The target was a bacterial Cupin 2 conserved barrel domain protein: MFVDNLKFIEKTPMDVPGAVNVTKQVPIGSAEGWEDHVMRVFTITDMGNTPKHNHDWPHINYIIKGKGILHMDGKDNPVEEGSVAFVPSGVEHQFKSSVKGDFTFICIVPNKGEY

The starting design was a 76-residue minibinder: DIIEKIIMYIRRIATKRVNLLKTLAKKKYLIETGEIKSPKGREEFDILTRIAIRITQRISRLSKKVIRLQIELANQ

Backbone model:
């Protein structure tokens, strides 16, 4: 059982090649009793971006705040607050912010996707 | 399998311990610089305190899962 506010979840910089102005929070996972999946929240600031990459697991995204682009399988998809997305396993993708403020989204992955 | 889960949880605990230390260091910095005396600095300190408590609780829950899995492994 777990209820809290995102402001009480630690923020960790995403310090990997290709990431620009990205922080990560992991509010829900195994510690909360969700054994097979993890809910992550990413915030991109100042027109930043995640790396362009692929991986052998899928993920679900929900845009909480701001505007951006989900580049997926060679196509740019504008996204904004309320947008939902499914990124299949193996598909190359990248989130790019279109705002100077916060571009924030939920990312739900299987456990192997949270390392 | 059970060993893979144990390794996964131990890795996550280690990451949370690092984050706990970083959180505590930020609280110490607010005290040392005197920033805690301002309303904004006190608010930040209180948020960091709640973050630290939550990290500690999560480490405890993951540690219990590791112990349970180790017992299960021993009974195979």
């Amino acid at each position: 059982m777990f209820v809290d506010n995102l402001k009480f979840i630690e923020k960790t910089p995403m310090d990997v090649p290709g990431a620009v102005n990205v922080t990560k929070q992991v509010p829900i996972g195994s510690a909360e009793g969700w054994e097979d999946h993890v809910m992550r929240v990413f915030t991109i600031t100042d027109m930043g971006n995640t790396p362009k990459h692929n991986h052998d697991w899928p993920h679900i995204n929900y845009i909480i705040k701001g505007k951006g682009i989900l580049h997926m399988d060679g196509k740019d998809n504008p996204v904004e607050e309320g947008s939902v997305a499914f990124v299949p396993s193996g598909v190359e993708h990248q989130f790019k912010s279109s705002v100077k403020g916060d571009f924030t989204f939920i990312c739900i992955v299987p456990n192997k996707g949270e390392y | 399998d059970i060993i893979e889960k144990i390794i996964m949880y131990i890795r996550r605990i280690a990451t949370k311990r690092v984050n706990l230390l970083k959180t505590l260091a930020k609280k110490k910095y607010l005290i040392e610089t005197g920033e805690i005396k301002s309303p904004k600095g006190r608010e930040e300190f209180d948020i960091l305190t709640r973050i630290a408590i939550r990290i500690t609780q999560r480490i405890s829950r993951l540690s219990k899962k590791v112990i349970r899995l180790q017992i299960e492994l021993a009974n195979q």

The site consisted mostly of target loops, which presented the aromatic F2 and F8 and the acidic D4, E10, E35 and E114. Helical segments added S30, A31, E32 and N111. The binder met this surface with two helices, using positions 8 to 19 of helix 1 and 47 to 65 of helix 2.

All structures and effects on binding were computed, not measured. Each mutant was made from, and compared with, the best design up to that point, called the reference.

## Mutant 1: R61A/K65R

On helix 2, binder R61 rested against target A31, while binder K65 touched target S30 and formed a salt bridge with E35. The swaps were predicted to be harmless, and the reference stayed. A61 still reached target A31, and R65 kept the lysine's partners while hydrogen bonding to the S30 backbone. Binder K16 also paired with target E10, but these additions brought no clear benefit.

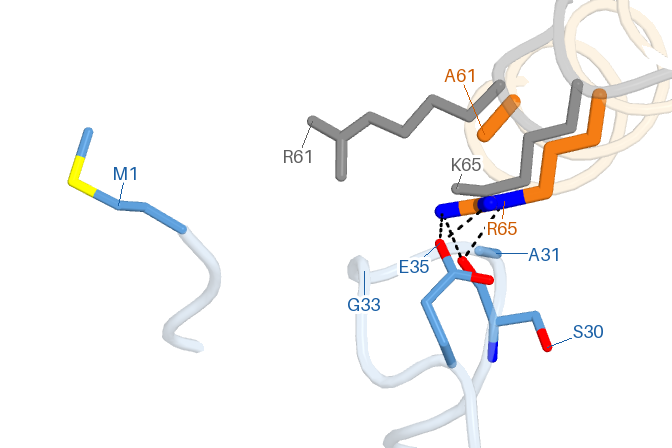
R61A/K65R, with old side chains in gray, new ones in orange and target residues, including S30, A31 and E35, in blue. Throughout, dashed lines are the polar contacts of just the one model drawn; the text follows the consensus of the predictions, so the two can differ.

## Mutant 2: Y9N/R50W

Binder Y9, on helix 1, touched target S30 and hydrogen bonded to E35. Binder R50, on helix 2, formed a salt bridge with target D4 and lay against F8. The pair was predicted to be severely damaging, and the mutant could not be placed reliably. Losing the ring at 9 or the charge at 50 may have been responsible.

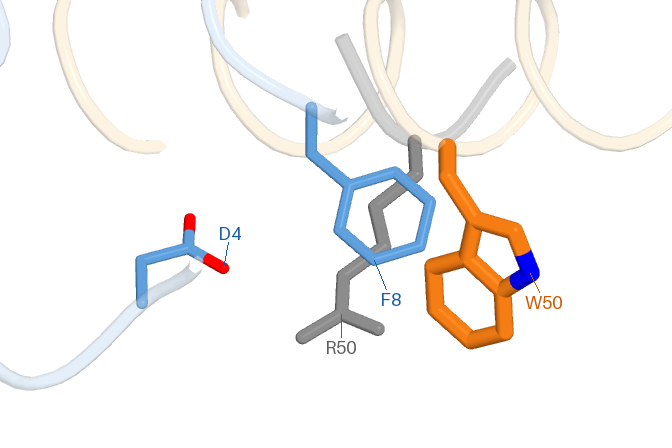
R50W beside target D4 and F8.

## Mutant 3: I55R/K65Y

Binder I55, on helix 2, leaned on target E10, and K65 met target S30 and E35. This mutant was expected to be a far weaker binder, and its position on the target was uncertain. Arginine near a glutamate looks attractive, but position 55 may need a compact hydrophobic group. Its effect could not be separated from the tyrosine's.

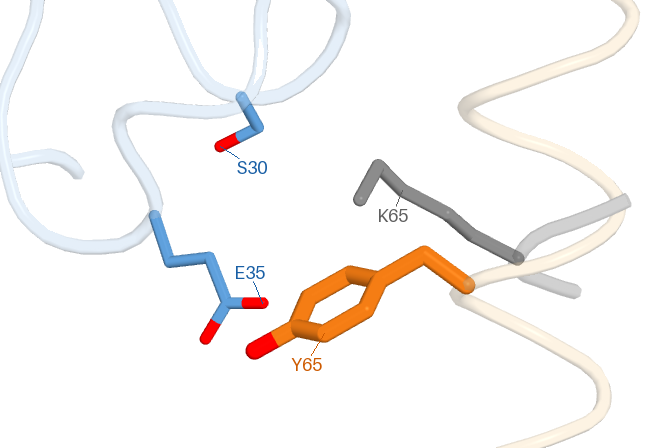
K65Y beside target S30 and E35.

## Mutant 4: Y9F/N19Y

Both swaps lay on helix 1, where Y9 contacted target S30 and E35, and N19 touched target E10. They were predicted to be tolerated, leaving the reference unchanged. F9 stayed against target S30 without the hydrogen bond to E35, while Y19 reached target T12 and P13. The hydroxyl at 9 seemed dispensable, unless Y19 made up for it.

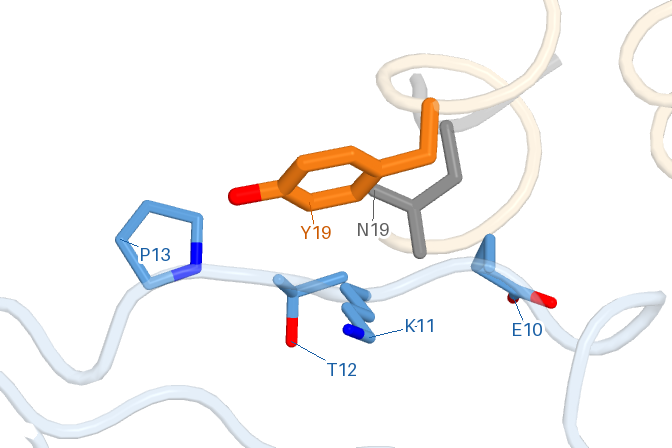
N19Y with target E10, K11, T12 and P13.

## Mutant 5: R12W/R58K

Binder R12, on helix 1, hydrogen bonded to target N111 and the E114 backbone. Binder R58, on helix 2, bonded to the target's V26 backbone, touched A31 and formed a salt bridge with E32. The swaps were predicted to stabilize the complex, and this mutant became the reference.

W12 lay against target V38, N111 and E114, keeping the E114 backbone bond. K58 retained target A31 and E32 and moved its backbone bond to P27. Binder Y9 gained a hydrogen bond to target S30, and binder K16 a salt bridge with target E10. Tryptophan offers a broad surface while still donating a hydrogen bond, a plausible source of the gain, though neither swap was tested alone.

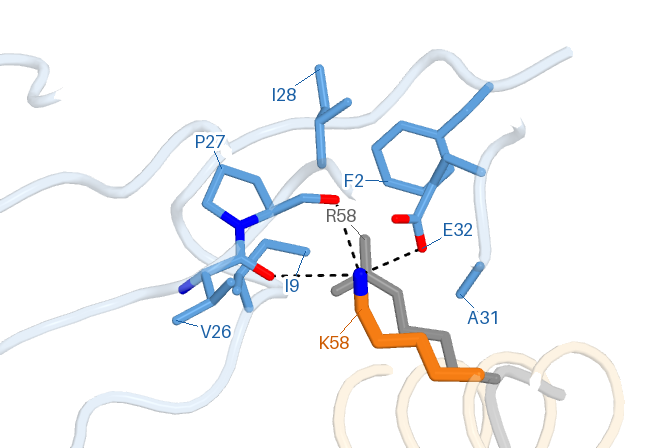
R58K with nearby target residues, including V26, P27, A31 and E32.

## Mutant 6: R54K/L62I

On helix 2, R54 lay against target F2 and formed a salt bridge with D4, while L62 touched target A31. These swaps were predicted to be very harmful. The local contacts did not explain why: K54 kept the same partners, and I62 added target S30. On helix 1, however, M8 and W12 left target N111 for Y115, and W12 also lost V38, suggesting that the binder had shifted.

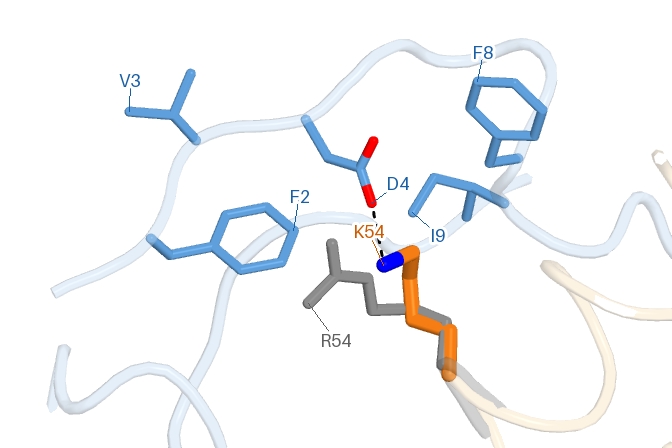
R54K with target F2, V3, D4, F8 and I9.

## Mutant 7: K5N/K58L

Binder K5, on helix 1, had no consistent partner, whereas K58 engaged target P27, A31 and E32. A much weaker binder was expected, and no dependable arrangement emerged. Leucine can make neither the salt bridge nor the side-chain hydrogen bond of K58, making it the likelier cause, although K5N may have contributed.

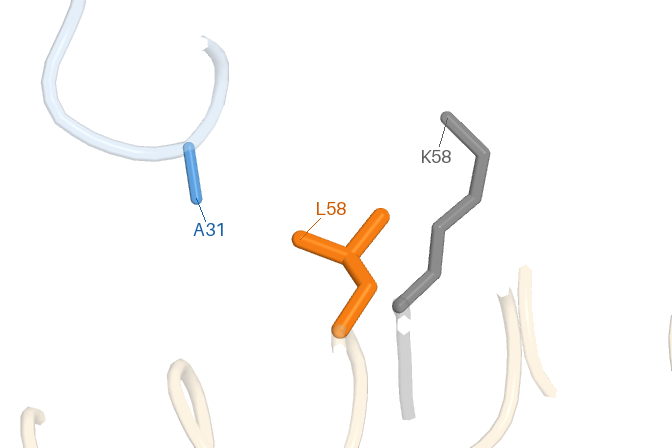
K58L near target A31, with the old binder laid onto the new pose.

## Mutant 8: I55L/K58R

Binder I55 touched target E10, and K58 reached the target's P27 backbone, A31 and E32. The changes were predicted to be harmless but were not carried forward. L55 kept target E10, and R58 bonded to the target's V26 backbone while retaining A31 and E32. Binder K16 lost its salt bridge. Both swapped positions appeared to accept a close chemical relative.

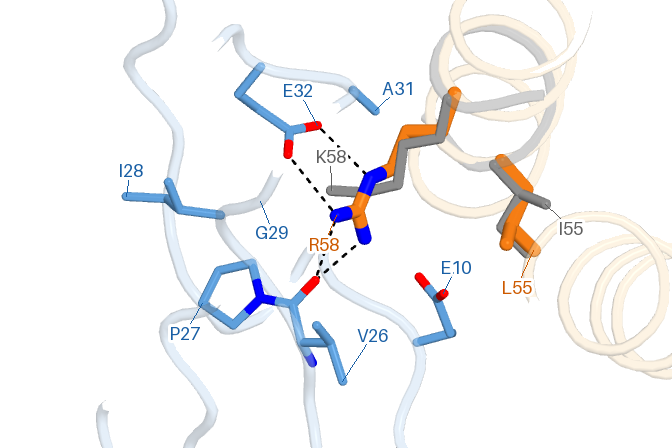
I55L/K58R among target residues including E10, V26, A31 and E32.

## Mutant 9: R54W/R61I

Binder R54 contacted target F2 and D4, and R61 sat against target A31. Replacing them was predicted to destabilize the complex greatly, with no trustworthy placement to inspect. Since position 61 had accepted alanine in mutant 1, suspicion fell mainly on the bulky, uncharged tryptophan at 54.

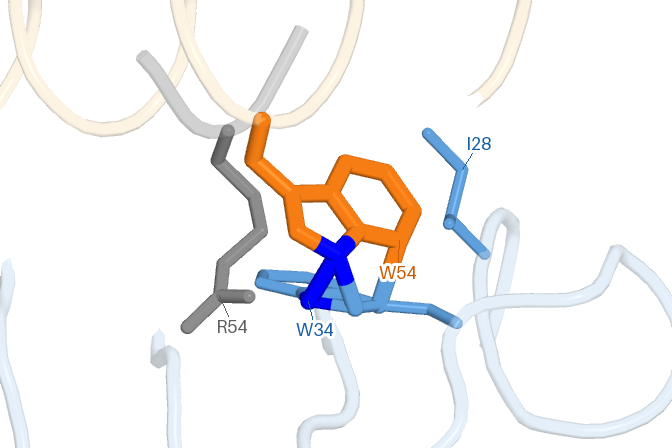
R54W near target I28 and W34, with the old binder superimposed on the new pose.

## Mutant 10: R50A/R54L

Both binder arginines formed salt bridges with target D4, with R50 also touching target F8 and R54 target F2. The double swap was predicted to be highly damaging, and the binding geometry was unresolved. Removing both charges probably deprived target D4 of its partners, and shorter side chains may have covered the phenylalanines less well.

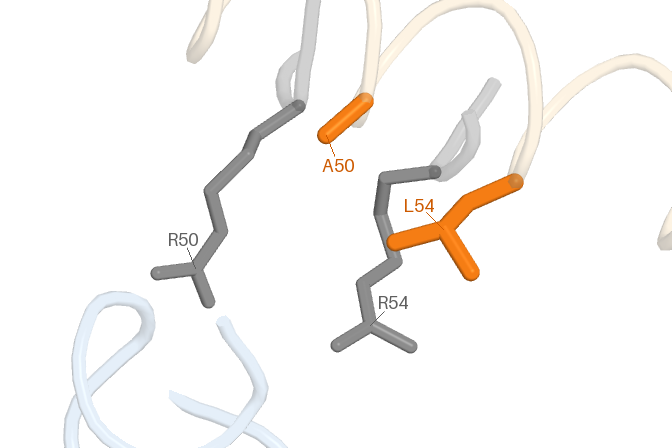
R50A/R54L with the old binder laid onto the new pose and no target residue close enough to draw.

## Mutant 11: Y9L/R50Y

Binder Y9 hydrogen bonded to target S30 and E35, while R50 met target D4 and F8. This combination was expected to bind far more weakly, and its contacts could not be assigned. As in mutant 2, the ring at 9 and the charge at 50 disappeared together, so either loss could have mattered.

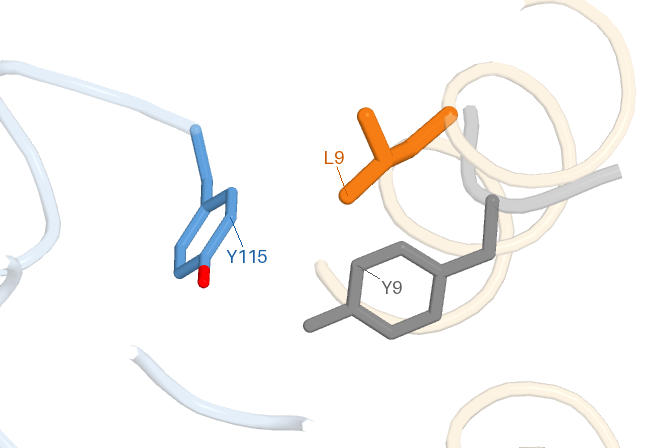
Y9L near target Y115, with the old binder overlaid on the new pose.

## Mutant 12: M8R/R11E

On helix 1, M8 rested on target N111, and R11 only grazed target Y115. The swaps were predicted to be harmful. Neither new residue found a lasting partner, and binder W12 lost target V38, N111 and its bond to the E114 backbone. Methionine may have helped seat the tryptophan, or the new glutamate may have suited this acidic region poorly.

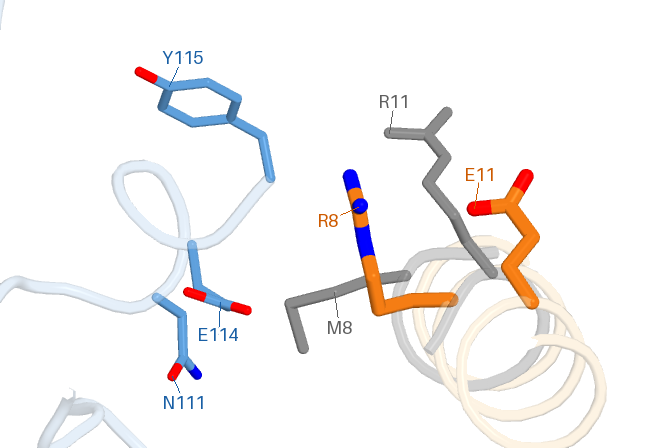
M8R/R11E with target N111, E114 and Y115.

## Mutant 13: W12H/I55K

Binder W12 covered target V38, N111 and E114, and I55 touched target E10. The mutant was predicted to destabilize the complex severely and gave no reliable structure of it. Histidine offers less surface than tryptophan, and lysine put a charge at 55, as arginine had in mutant 3. Either could have been costly.

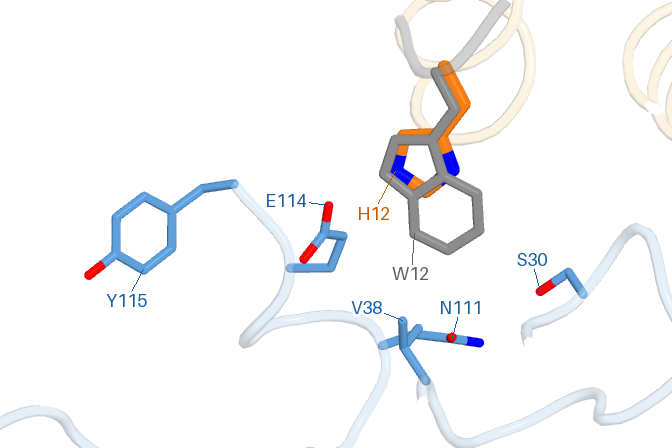
W12H with target S30, V38, N111, E114 and Y115.

## Mutant 14: W12Y/R54I

Binder W12 lay against target V38 and N111 and bonded to the E114 backbone, while R54 engaged target F2 and D4. Together the swaps were predicted to do great harm, leaving the binder's placement in doubt. Tyrosine may not reproduce the tryptophan's fit, but losing arginine at 54 was also a plausible cause.

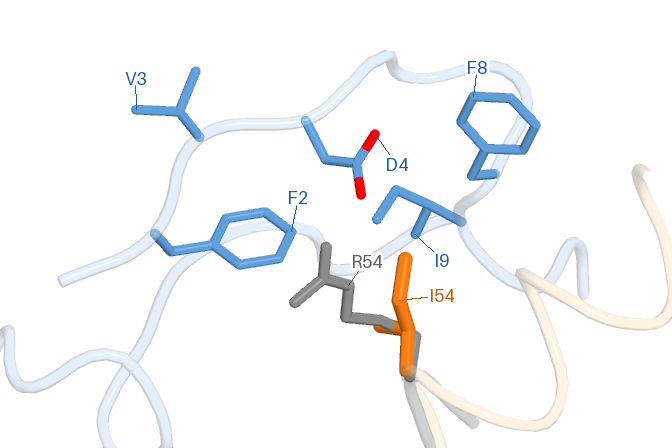
R54I with target F2, V3, D4, F8 and I9.

## Mutant 15: I51W/R61N

On helix 2, I51 touched target F8 and E10, and R61 touched target A31. The pair was predicted to be advantageous and was carried into a new reference.

W51 spread along the target loop from F8 to K11 and hydrogen bonded to the K7 backbone. N61 stayed against target A31 and added a bond to its backbone. Binder N19 and I47 lost their respective contacts with target E10 and F8. Broader coverage of the loop and the new backbone bonds probably outweighed those losses, though each swap's share was unknown.

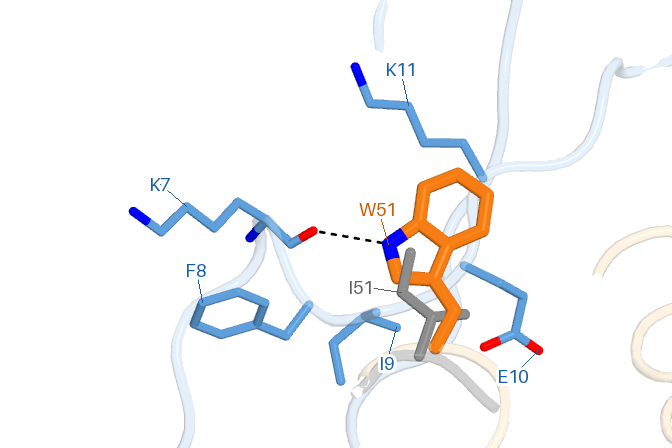
I51W alongside target K7, F8, I9, E10 and K11.

## Mutant 16: R54I/I55Q

Binder R54 now bonded to the target's V3 backbone as well as engaging F2 and D4, and I55 still touched target E10. A far weaker binder was expected from these swaps. I54 nestled against target F2, F8 and I9, and Q55 hydrogen bonded to target E10, which lost its salt bridge with binder K16. The new contacts apparently could not replace the arginine's polar bonds, the hydrophobic group at 55, or both.

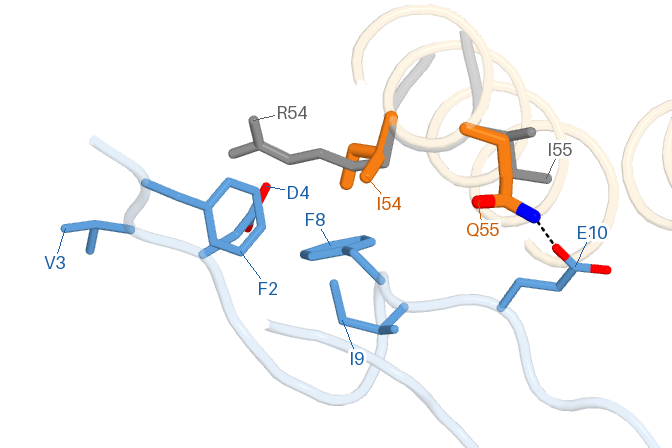
R54I/I55Q among target residues including F2, D4, F8 and E10.

## Mutant 17: K16Y/K65L

Binder K16, on helix 1, formed a salt bridge with target E10. Binder K65 formed one with target E35, touched S30 and bonded to its backbone. The swaps were predicted to be helpful, making this the reference. Y16 only brushed target E10 and V26, L65 rested on target S30, and binder R54 lost its bond to target V3. These contacts did not explain the improvement.

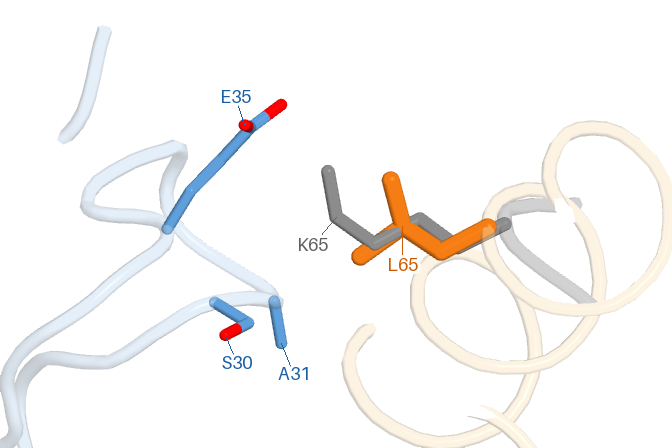
K65L with target S30, A31 and E35.

## The final design and what the target favors

Mutant 17 was the best overall, carrying R12W/K16Y/I51W/R58K/R61N/K65L, and was expected to be a far stronger binder than the start. Its sequence was: DIIEKIIMYIRWIATYRVNLLKTLAKKKYLIETGEIKSPKGREEFDILTRWAIRITQKISNLSKLVIRLQIELANQ

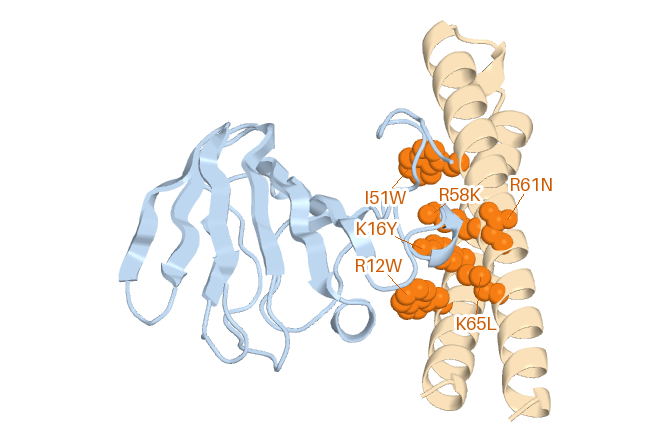
The final complex, with the target in pale blue, the binder in pale orange and side chains that differ from the start as orange spheres.

The predictions favored tryptophan at binder positions 12 and 51, the first against target V38, N111 and E114, the second along the target's K7 to K11 loop. Each combined broad packing with a backbone hydrogen bond, although each arrived with another swap.

They also favored positive charge at particular places: arginine at binder 50 and 54, beside target D4, F2 and F8, and lysine or arginine at 58, beside target E32. Not every salt bridge was needed, since those from binder 16 and 65 were given up. In the final model, binder R68 paired with target E35, and binder K5 with target D36.

Around these positions, the favored binders had methionine at 8, an aromatic ring at 9 and isoleucine or leucine at 55. Binder N61, L62 and L65 covered target S30 and A31, with room for variety at 61 and 65.

The predictions argued against replacing R50 or R54, even with lysine at 54, and against removing the charge at 58 or the ring at 9. They also disfavored a polar or charged residue at 55, a smaller ring at 12, and M8R/R11E. Because every swap was paired, these cautions are firmest where the pattern recurred with different partners, as at binder positions 50, 54 and 55.